# Reshaping a nanobody against glycine cleavage system protein H

The target is glycine cleavage system protein H from *Antrihabitans*: MATQNWLTVATSTNYFDVPLRISMMPVVAQQIGAVSAVDLPRVGSVVEAGAQCGVVVSAGESTGLYSPVTGRVTIVNDAVSSDPGLAAADPTGAGWLFAVLPSRG

The starting binder is a 119-residue nanobody: QVQLAETGGGLVQPGGARTLSCAASESVSSMLAVGWYRQAPGKPRELVAEITEGGGTIYGDSLKGRFTISRDNAANTVNLQMNNLAPEDTALYYCNARALRRGKIRDYWGQGTQVTVSS

A model of the two together, with the target as the first chain:
């Protein structure tokens, strides 16, 4: 299966808009069924662009989530852990998933 | 219920190497993720490395390169190769597996294996 990236960078523009917030793409969120669970990378771990970093569960099936960026995970959104449906209902708002501090080569 | 058994711990000198192995009672390839965490005295448990169902690997900060995780589907194990060990690597190392059970993600933990790095 070709890698399919359901995640995107959802960054608000501020003075210092780092780390980058990662969310489900709104177009995917509109198409996906009810989200019952998410499995997200742990704070302090390093994700790599294009590599699987998590899982979303919808309609009893799991789908891999692939990171759009490389970097260290600094924050995971506890609201989505408590209410996974937020990930699809408000993906770029309350349903953001985790934040990444990008790394450079 | 998924049962996990860690082996390979013990005493090692600084600069040394060690491989930890986690044997699982169910197929490791069917888990959402299988990996290793560690906890040193007085510190919170932290991710060392994990392999996702799609084969992606995730490492704790600054551990990639010294530590390498691999999955052996034939042996049904997930292994952690640790190189160039230092006293700060001293910890109880736990295997963790996450699986989908009745629409929920469940964590399963082993009892842990102690790795102690001292001269």
């Amino acid at each position: 299966m070709a890698t399919q990236n359901w995640l995107t960078v959802a960054t608000s523009t501020n003075y210092f808009d780092v780390p980058l917030r990662i969310s489900m793409m709104p177009v995917v969120a509109q198409q996906i069924g009810a989200v019952s669970a998410v499995d997200l990378p742990r704070v302090g771990s390093v994700v790599e662009a294009g590599a699987q970093c998590g899982v979303v569960v919808s309609a009893g099936e799991s789908t891999g989530l692939y990171s759009p960026v490389t970097g260290r995970v600094t924050i995971v959104n506890d609201a989505v852990s408590s209410d996974p449906g937020l990930a699809a209902a408000d993906p770029t708002g309350a349903g953001w998933l985790f934040a990444v501090l990008p790394s450079r080569g | 219920q998924v049962q996990l058994a860690e082996t390979g711990g013990g005493l090692v000198q600084p600069g040394g190497a060690r491989t930890l192995s986690c044997a699982a009672s169910e197929s490791v390839s069917s888990m959402l993720a299988v990996g290793w965490y560690r906890q040193a005295p007085g510190k919170p448990r932290e991710l060392v490395a994990e392999i996702t169902e799609g084969g992606g690997t995730i490492y704790g900060d600054s551990l990639k390169g010294r530590f390498t995780i691999s999955r052996d589907n034939a042996a049904n194990t997930v292994n952690l190769q640790m190189n160039n060990l230092a006293p700060e690597d001293t910890a109880l190392y736990y295997c963790n597996a996450r699986a989908l059970r009745r629409g929920k993600i469940r964590d399963y933990w082993g009892q842990g294996t102690q790795v102690t790095v001292s001269s």

The site consists mostly of target strands, with hydrophobic residues such as Val55 and Val57 alongside the charged Asp39, Arg42, Glu48 and Arg72. The binder meets it with its CDR loops and framework. Numbering is sequential along each chain rather than following an antibody scheme, and all substitutions are in the binder.

All structures and binding effects here are computed, not measured. Each variant is built from and compared with the current lead, initially the starting nanobody.

## Gly54→Pro

What does proline do at this CDR2 position? Predicted binding is sharply reduced, and the variant cannot be placed reliably. The binder's Gly54 makes a backbone hydrogen bond to target Gln52. Proline lacks an amide hydrogen and restricts the backbone, either of which could disrupt this arrangement.

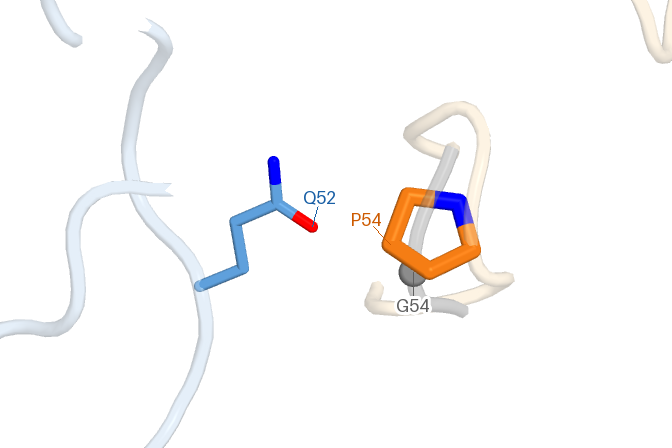
Gly54→Pro near target Gln52, with the old side chain gray, the new one orange and target residues blue. Throughout, dashed lines are the polar contacts of just the one model drawn; only those that persist from model to model count as bonds in the text.

## Ile58→Thr and Arg98→Tyr

How does the binder take threonine in CDR2 with tyrosine in CDR3? Predicted affinity falls steeply, with no dependable binding geometry. Ile58 rests against target Cys53, while Arg98 forms a salt bridge with target Asp39, despite the like-charged target Arg42 nearby. Losing either hydrophobic contact or charge pairing could be responsible.

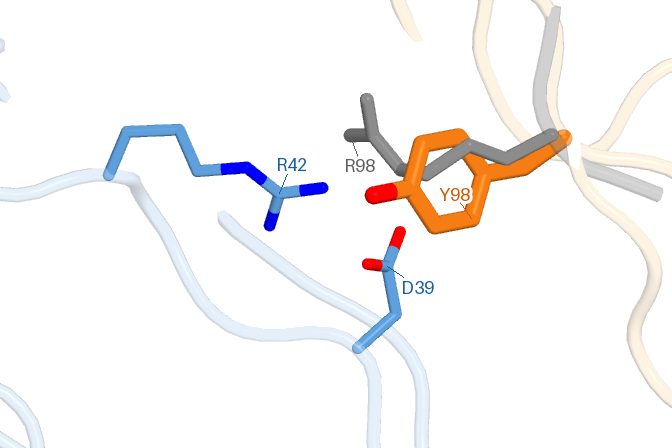
Arg98→Tyr laid onto the earlier design's pose, with target Asp39 and Arg42.

## Arg102→Ser and Gly103→Thr

What follows when two CDR3 neighbors become small and polar? The modelled interface improves, making this the current lead. Arg102 had no lasting contact, and serine just grazes target Gly60. Where glycine only brushed the target, Thr103 makes a backbone hydrogen bond to its Ser36.

The binder's Ile105 also gains target Val57, and its Leu47 gains target Arg42. The loop may be better seated, though neither substitution can be credited alone.

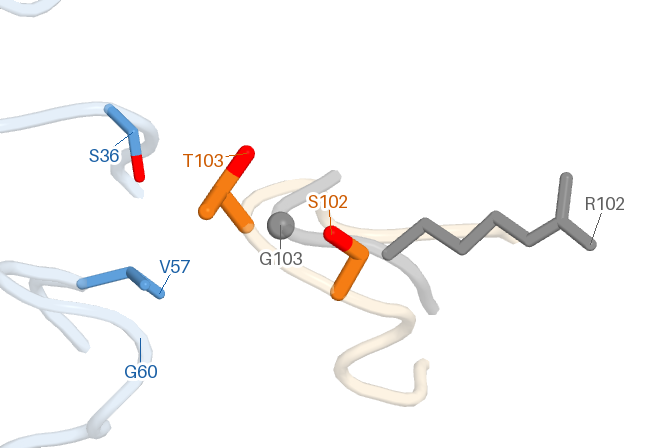
Gly103→Thr and Arg102→Ser, with target Ser36, Val57 and Gly60.

## Ile105→Met

Can methionine stand in for isoleucine in CDR3? The exchange is predicted to be strongly deleterious, leaving the binder's placement uncertain. Ile105 nestles against target Ala37, Val38, Asp39 and Val57. Methionine is also hydrophobic, so isoleucine's compact, branched shape probably matters.

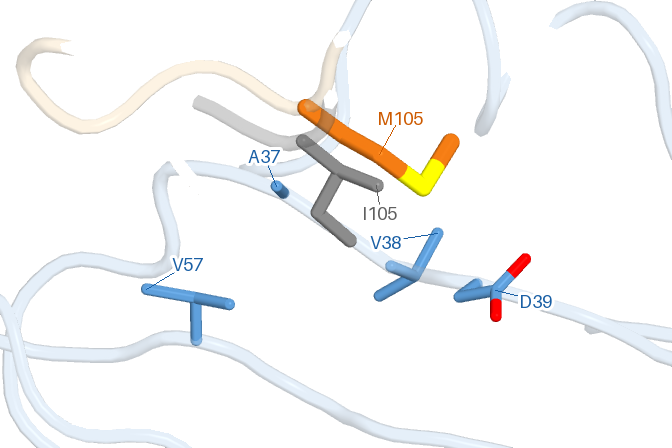
Ile105→Met, with target Ala37, Val38, Asp39 and Val57.

## Met31→Ile and Glu53→Met

What about isoleucine in CDR1 with methionine in CDR2? Predicted binding is greatly reduced, and no reliable complex emerges. Met31 has no persistent contact, and Glu53 only skims target Gln52 and Ser62, so the contacts do not explain the loss.

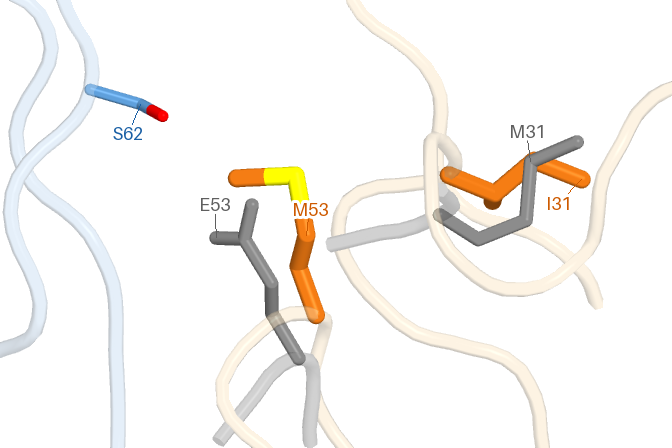
Glu53→Met and Met31→Ile, with target Ser62.

## Ile58→Leu and Arg98→Glu

What happens when a CDR2 isomer swap accompanies a CDR3 charge reversal? The pair is predicted to weaken binding severely, and the model finds no trustworthy orientation. Glutamate would face target Asp39 with like charge in place of a salt bridge. That seems likelier to matter than leucine beside target Cys53, but the two are not separated.

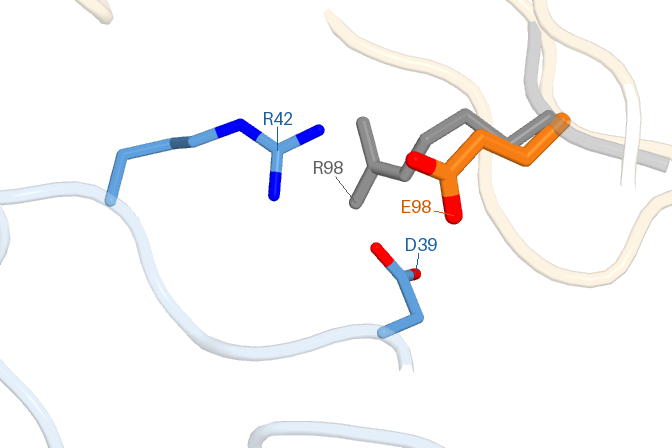
Arg98→Glu laid onto the earlier design's pose, with target Asp39 and Arg42.

## Leu32→Ile and Ser102→Lys

How do isoleucine in CDR1 and lysine in CDR3 fare? Predicted binding is essentially unchanged, and the current lead stays. Ile32 keeps leucine's contact with target Val55 and adds target Asp39, while lysine, like serine, merely brushes target Gly60. An added contact need not bring a gain.

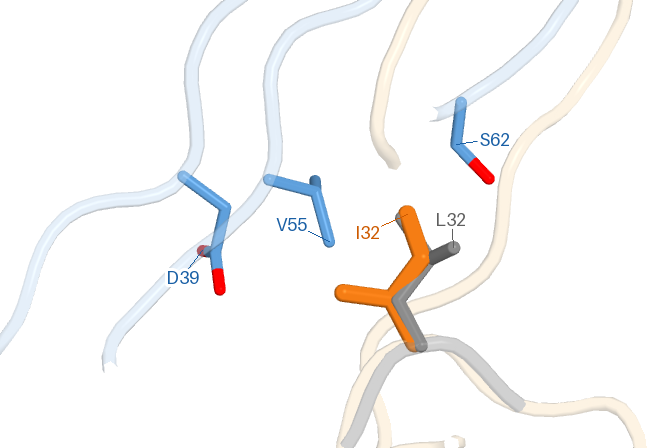
Leu32→Ile, with target Asp39, Val55 and Ser62.

## Thr103→Leu

Does leucine suit this CDR3 position? Predicted affinity falls a long way. The backbone hydrogen bond to target Ser36 disappears, leaving glancing contacts, and the binder's Ile105 loses target Val57. Threonine branches close to the backbone and may favor a loop shape that supports both interactions.

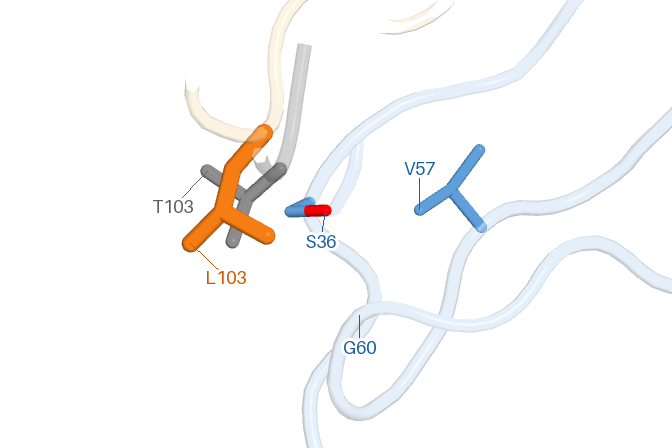
Thr103→Leu, with target Ser36, Val57 and Gly60.

## Ile105→Ala and Asp107→Thr

What comes of alanine and threonine late in CDR3? The modelled interface deteriorates badly, with no credible docking. Alanine is probably too short to cover target Ala37, Val38, Asp39 and Val57 as isoleucine does. Asp107 only grazes target Arg42, although losing its charge may contribute.

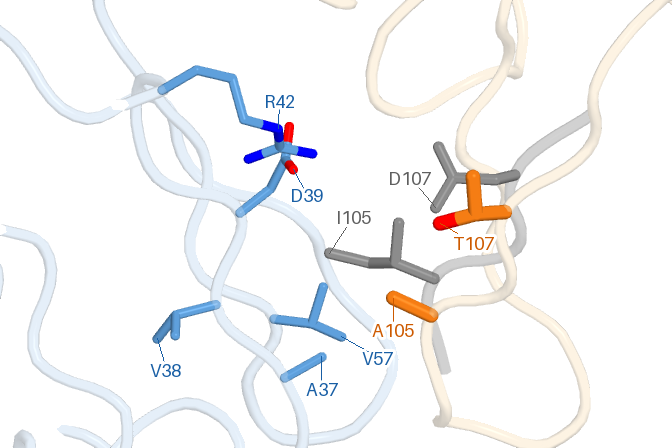
Ile105→Ala and Asp107→Thr, with target Ala37, Val38, Asp39, Arg42 and Val57.

## Thr52→Phe

What does an aromatic ring do here in CDR2? Predicted affinity rises, and this variant becomes the current lead. Threonine touches and hydrogen-bonds to target Gln52. Phenylalanine gives up that bond but spreads over the target's Gln52, Cys53, Gly54 and Val55.

The binder's Ile58 also gains target Ser45 and Val46, while Arg98 loses contact with target Arg42. The target's glycine, having no side chain, plausibly leaves a flat surface where a broad ring is worth more than the hydrogen bond.

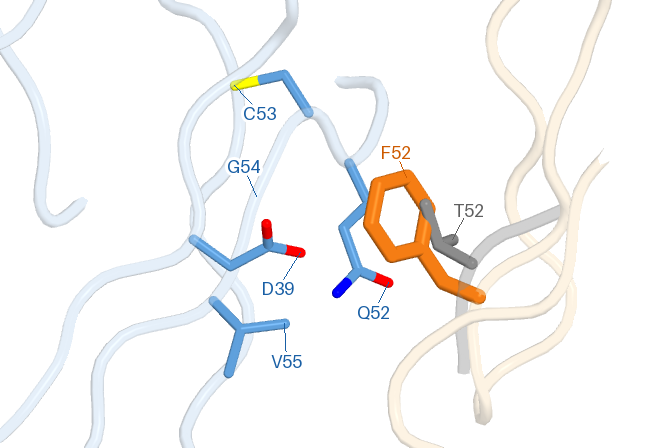
Thr52→Phe, with target Asp39, Gln52, Cys53, Gly54 and Val55.

## Gly54→Pro and Ile105→Val

How does CDR2 proline combine with CDR3 valine? Together they are predicted to be highly deleterious, and the binding mode becomes uncertain. The binder's Gly54 no longer has a stable contact, but proline could still distort its loop. Valine is a carbon short of isoleucine, which now meets target Ala37, Asp39 and Val57. Either could be at fault.

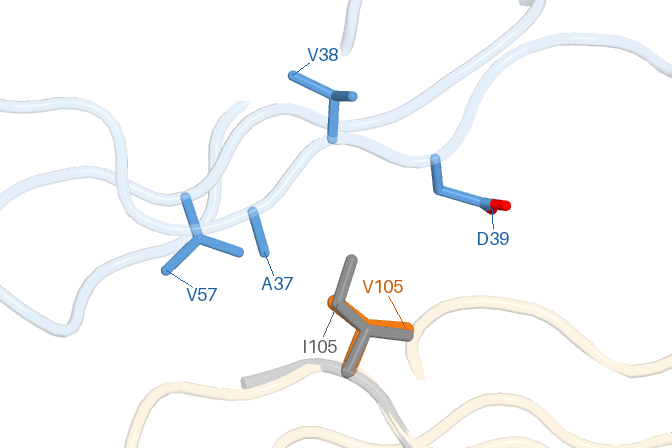
Ile105→Val laid onto the earlier design's pose, with target Ala37, Val38, Asp39 and Val57.

## Gly54→Arg and Asp107→Gln

What if CDR2 gains a positive charge and CDR3 loses a negative one? Predicted binding is improved, and both substitutions enter the current lead. Neither position holds a lasting contact before or after, so the contacts offer no explanation. Arginine's acceptance does suggest that binder position 54 need not be glycine.

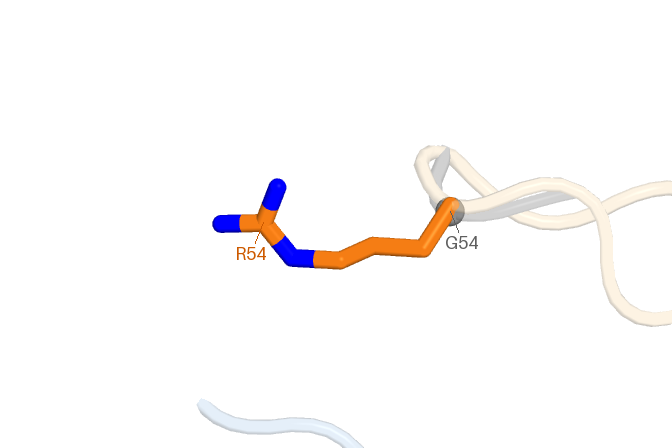
Gly54→Arg, with no target residue close enough to be drawn.

## Leu32→Met and Thr57→Tyr

What is the effect of methionine in CDR1 with tyrosine in CDR2? Predicted binding is much reduced. Methionine still meets target Val55, and tyrosine, like threonine, only skims target Gln52. The contacts leave this large drop unexplained.

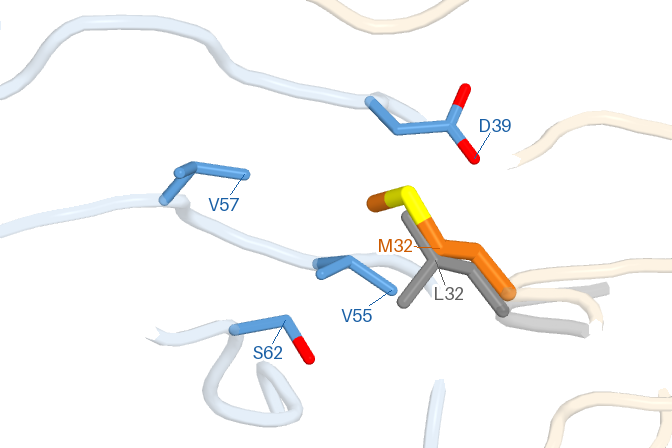
Leu32→Met, with target Asp39, Val55, Val57 and Ser62.

## Phe52→Met and Tyr59→Leu

Can two CDR2 rings give way to nonaromatic side chains? The change is predicted to weaken binding. Met52 keeps the target's Gln52 and Gly54 but loses its Cys53 and Val55. The binder's Ile58 and Leu47 also shed contacts, though its Arg54 gains a backbone hydrogen bond to target Gln52.

Leu59 preserves tyrosine's backbone hydrogen bond with target Val46, making reduced coverage at binder position 52 the likelier cause.

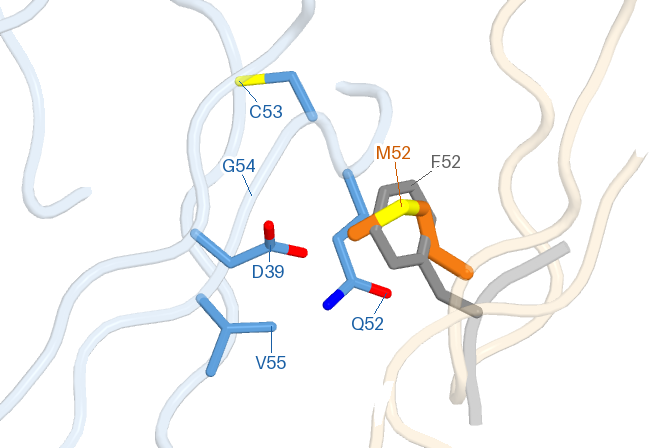
Phe52→Met, with target Asp39, Gln52, Cys53, Gly54 and Val55.

## Leu32→Trp and Ile105→Trp

What does tryptophan do in both CDR1 and CDR3? Predicted affinity falls drastically, with no convincing placement. Leu32 lies against target Val55, and Ile105 against target Ala37, Asp39 and Val57. One or both bulky rings may crowd this surface.

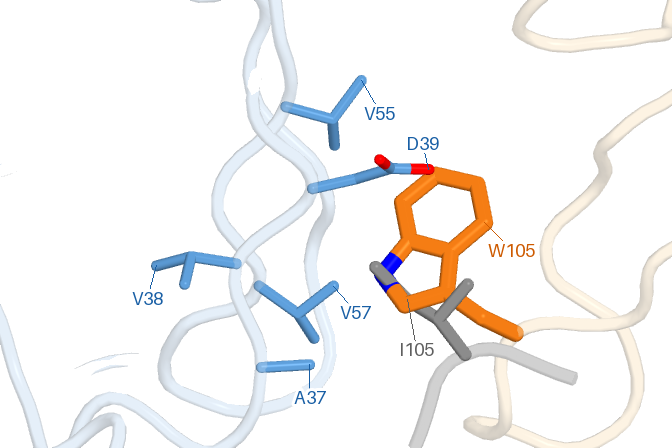
Ile105→Trp, with target Ala37, Val38, Asp39, Val55 and Val57.

## Phe52→Val and Ser102→Pro

How does valine in CDR2 pair with proline in CDR3? The modelled interface deteriorates greatly. Val52 reaches only target Gln52, Pro102 loses serine's faint touch on target Gly60, and the binder's Leu32 leaves target Val55.

New hydrogen bonds from binder Glu53 and Arg54 to target Ser62 and Gln52, respectively, apparently cannot compensate. Lost coverage is a plausible cause, though proline may also strain CDR3.

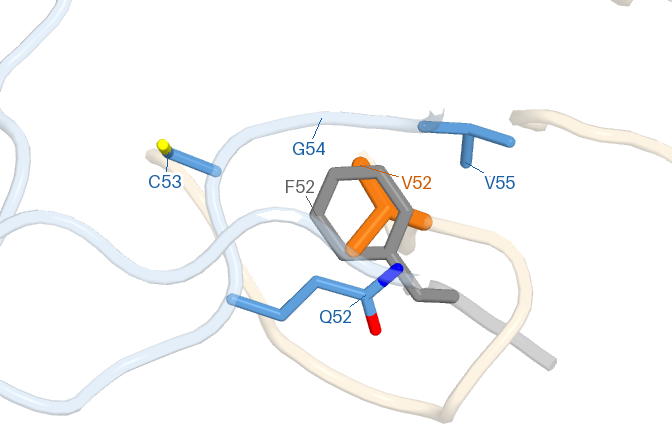
Phe52→Val, with target Gln52, Cys53, Gly54 and Val55.

## Phe52→His and Tyr59→His

Can histidine serve at both CDR2 positions? Predicted binding is reduced. His52 retains the target's Gln52 and Cys53 but not its Gly54 and Val55, perhaps because the ring is smaller and more polar. His59 keeps the backbone bond with target Val46. Elsewhere, binder Ile58 loses target Ser45 and Val46, and binder Lys64 loses its salt bridge with target Glu48.

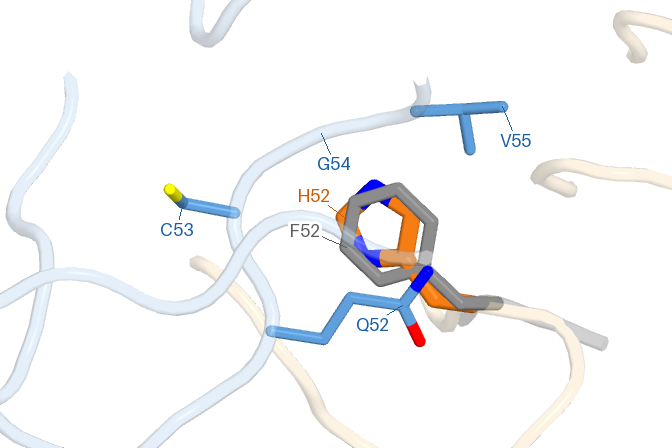
Phe52→His, with target Gln52, Cys53, Gly54 and Val55.

## Leu32→Phe

What does phenylalanine alone do in CDR1? It is predicted to be deleterious. The ring keeps target Val55 and adds target Asp39, but binder Phe52 loses that same valine and binder Ile58 loses target Cys53. The extra bulk seems to displace its neighbors.

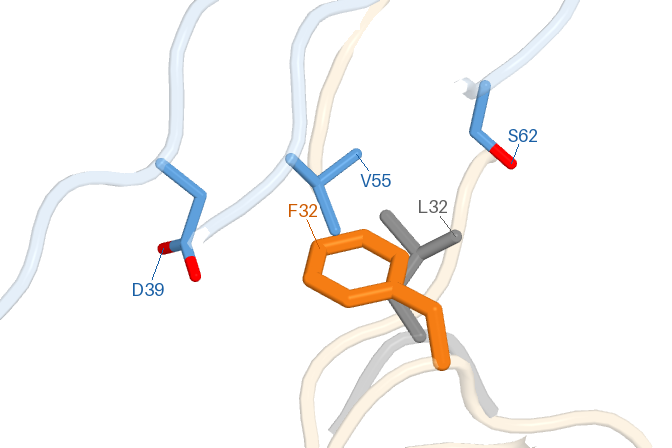
Leu32→Phe, with target Asp39, Val55 and Ser62.

## Ile58→Leu and Tyr59→Phe

What do two conservative CDR2 substitutions achieve? They are predicted to be neutral, so the current lead stays. Leu58 keeps target Ser45 and trades target Val46 and Cys53 for Pro41 and Val47, while Phe59 preserves the backbone bond with target Val46. Binder Leu47 and Phe52 lose target Arg42 and Val55, respectively, at no evident net cost.

Leucine's tolerance here points further toward Arg98→Glu as the cause of the earlier loss.

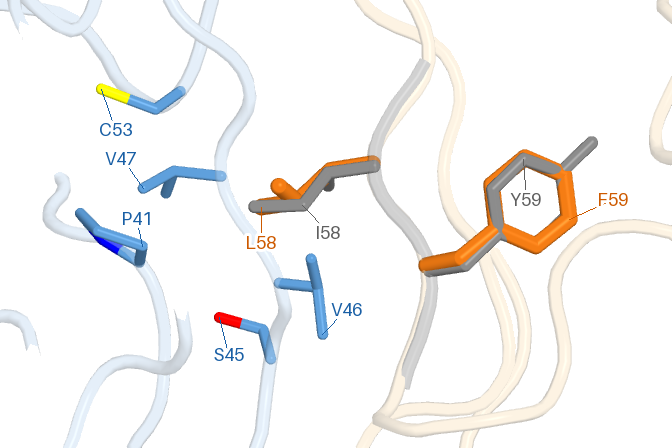
Ile58→Leu and Tyr59→Phe, with target Pro41, Ser45, Val46, Val47 and Cys53.

## What the target wants from a binder

The best design carries Thr52→Phe, Gly54→Arg, Arg102→Ser, Gly103→Thr and Asp107→Gln. Its predicted binding is much improved over the start, and its interface is confidently modelled.

Its sequence is: QVQLAETGGGLVQPGGARTLSCAASESVSSMLAVGWYRQAPGKPRELVAEIFERGGTIYGDSLKGRFTISRDNAANTVNLQMNNLAPEDTALYYCNARALRSTKIRQYWGQGTQVTVSS

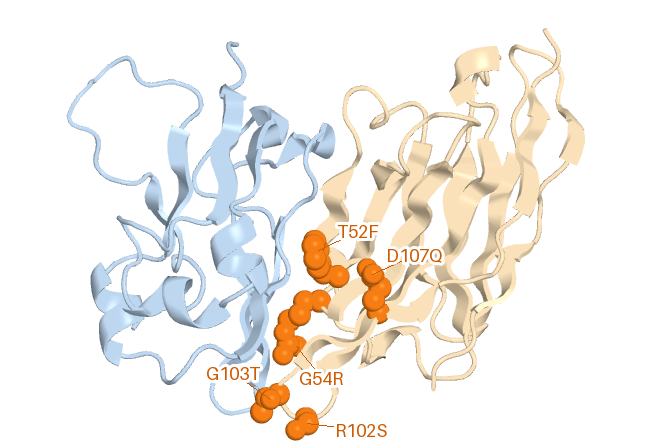
The final complex, with the target pale blue, the binder pale orange and side chains that differ from the start as orange spheres.

The predictions favor hydrophobic side chains of particular shapes: binder Phe52 across target residues 52–55, Ile105 against target Ala37, Asp39 and Val57, and leucine or isoleucine at binder positions 32 and 58.

They also favor keeping the polar anchors: binder Thr103 for its backbone bond to target Ser36, and Arg98 opposite target Asp39. Binder Asp61 and Lys64 pair with target Arg72 and Glu48, though neither was varied. Binder position 59 keeps its backbone bond with every side chain tried.

In the binder, the predictions argue against proline at 54, leucine at 103, aromatic bulk at 32 and replacing Ile105. With less certainty, since these substitutions came in pairs, they also discourage smaller side chains at 52 and losing the positive charge at 98.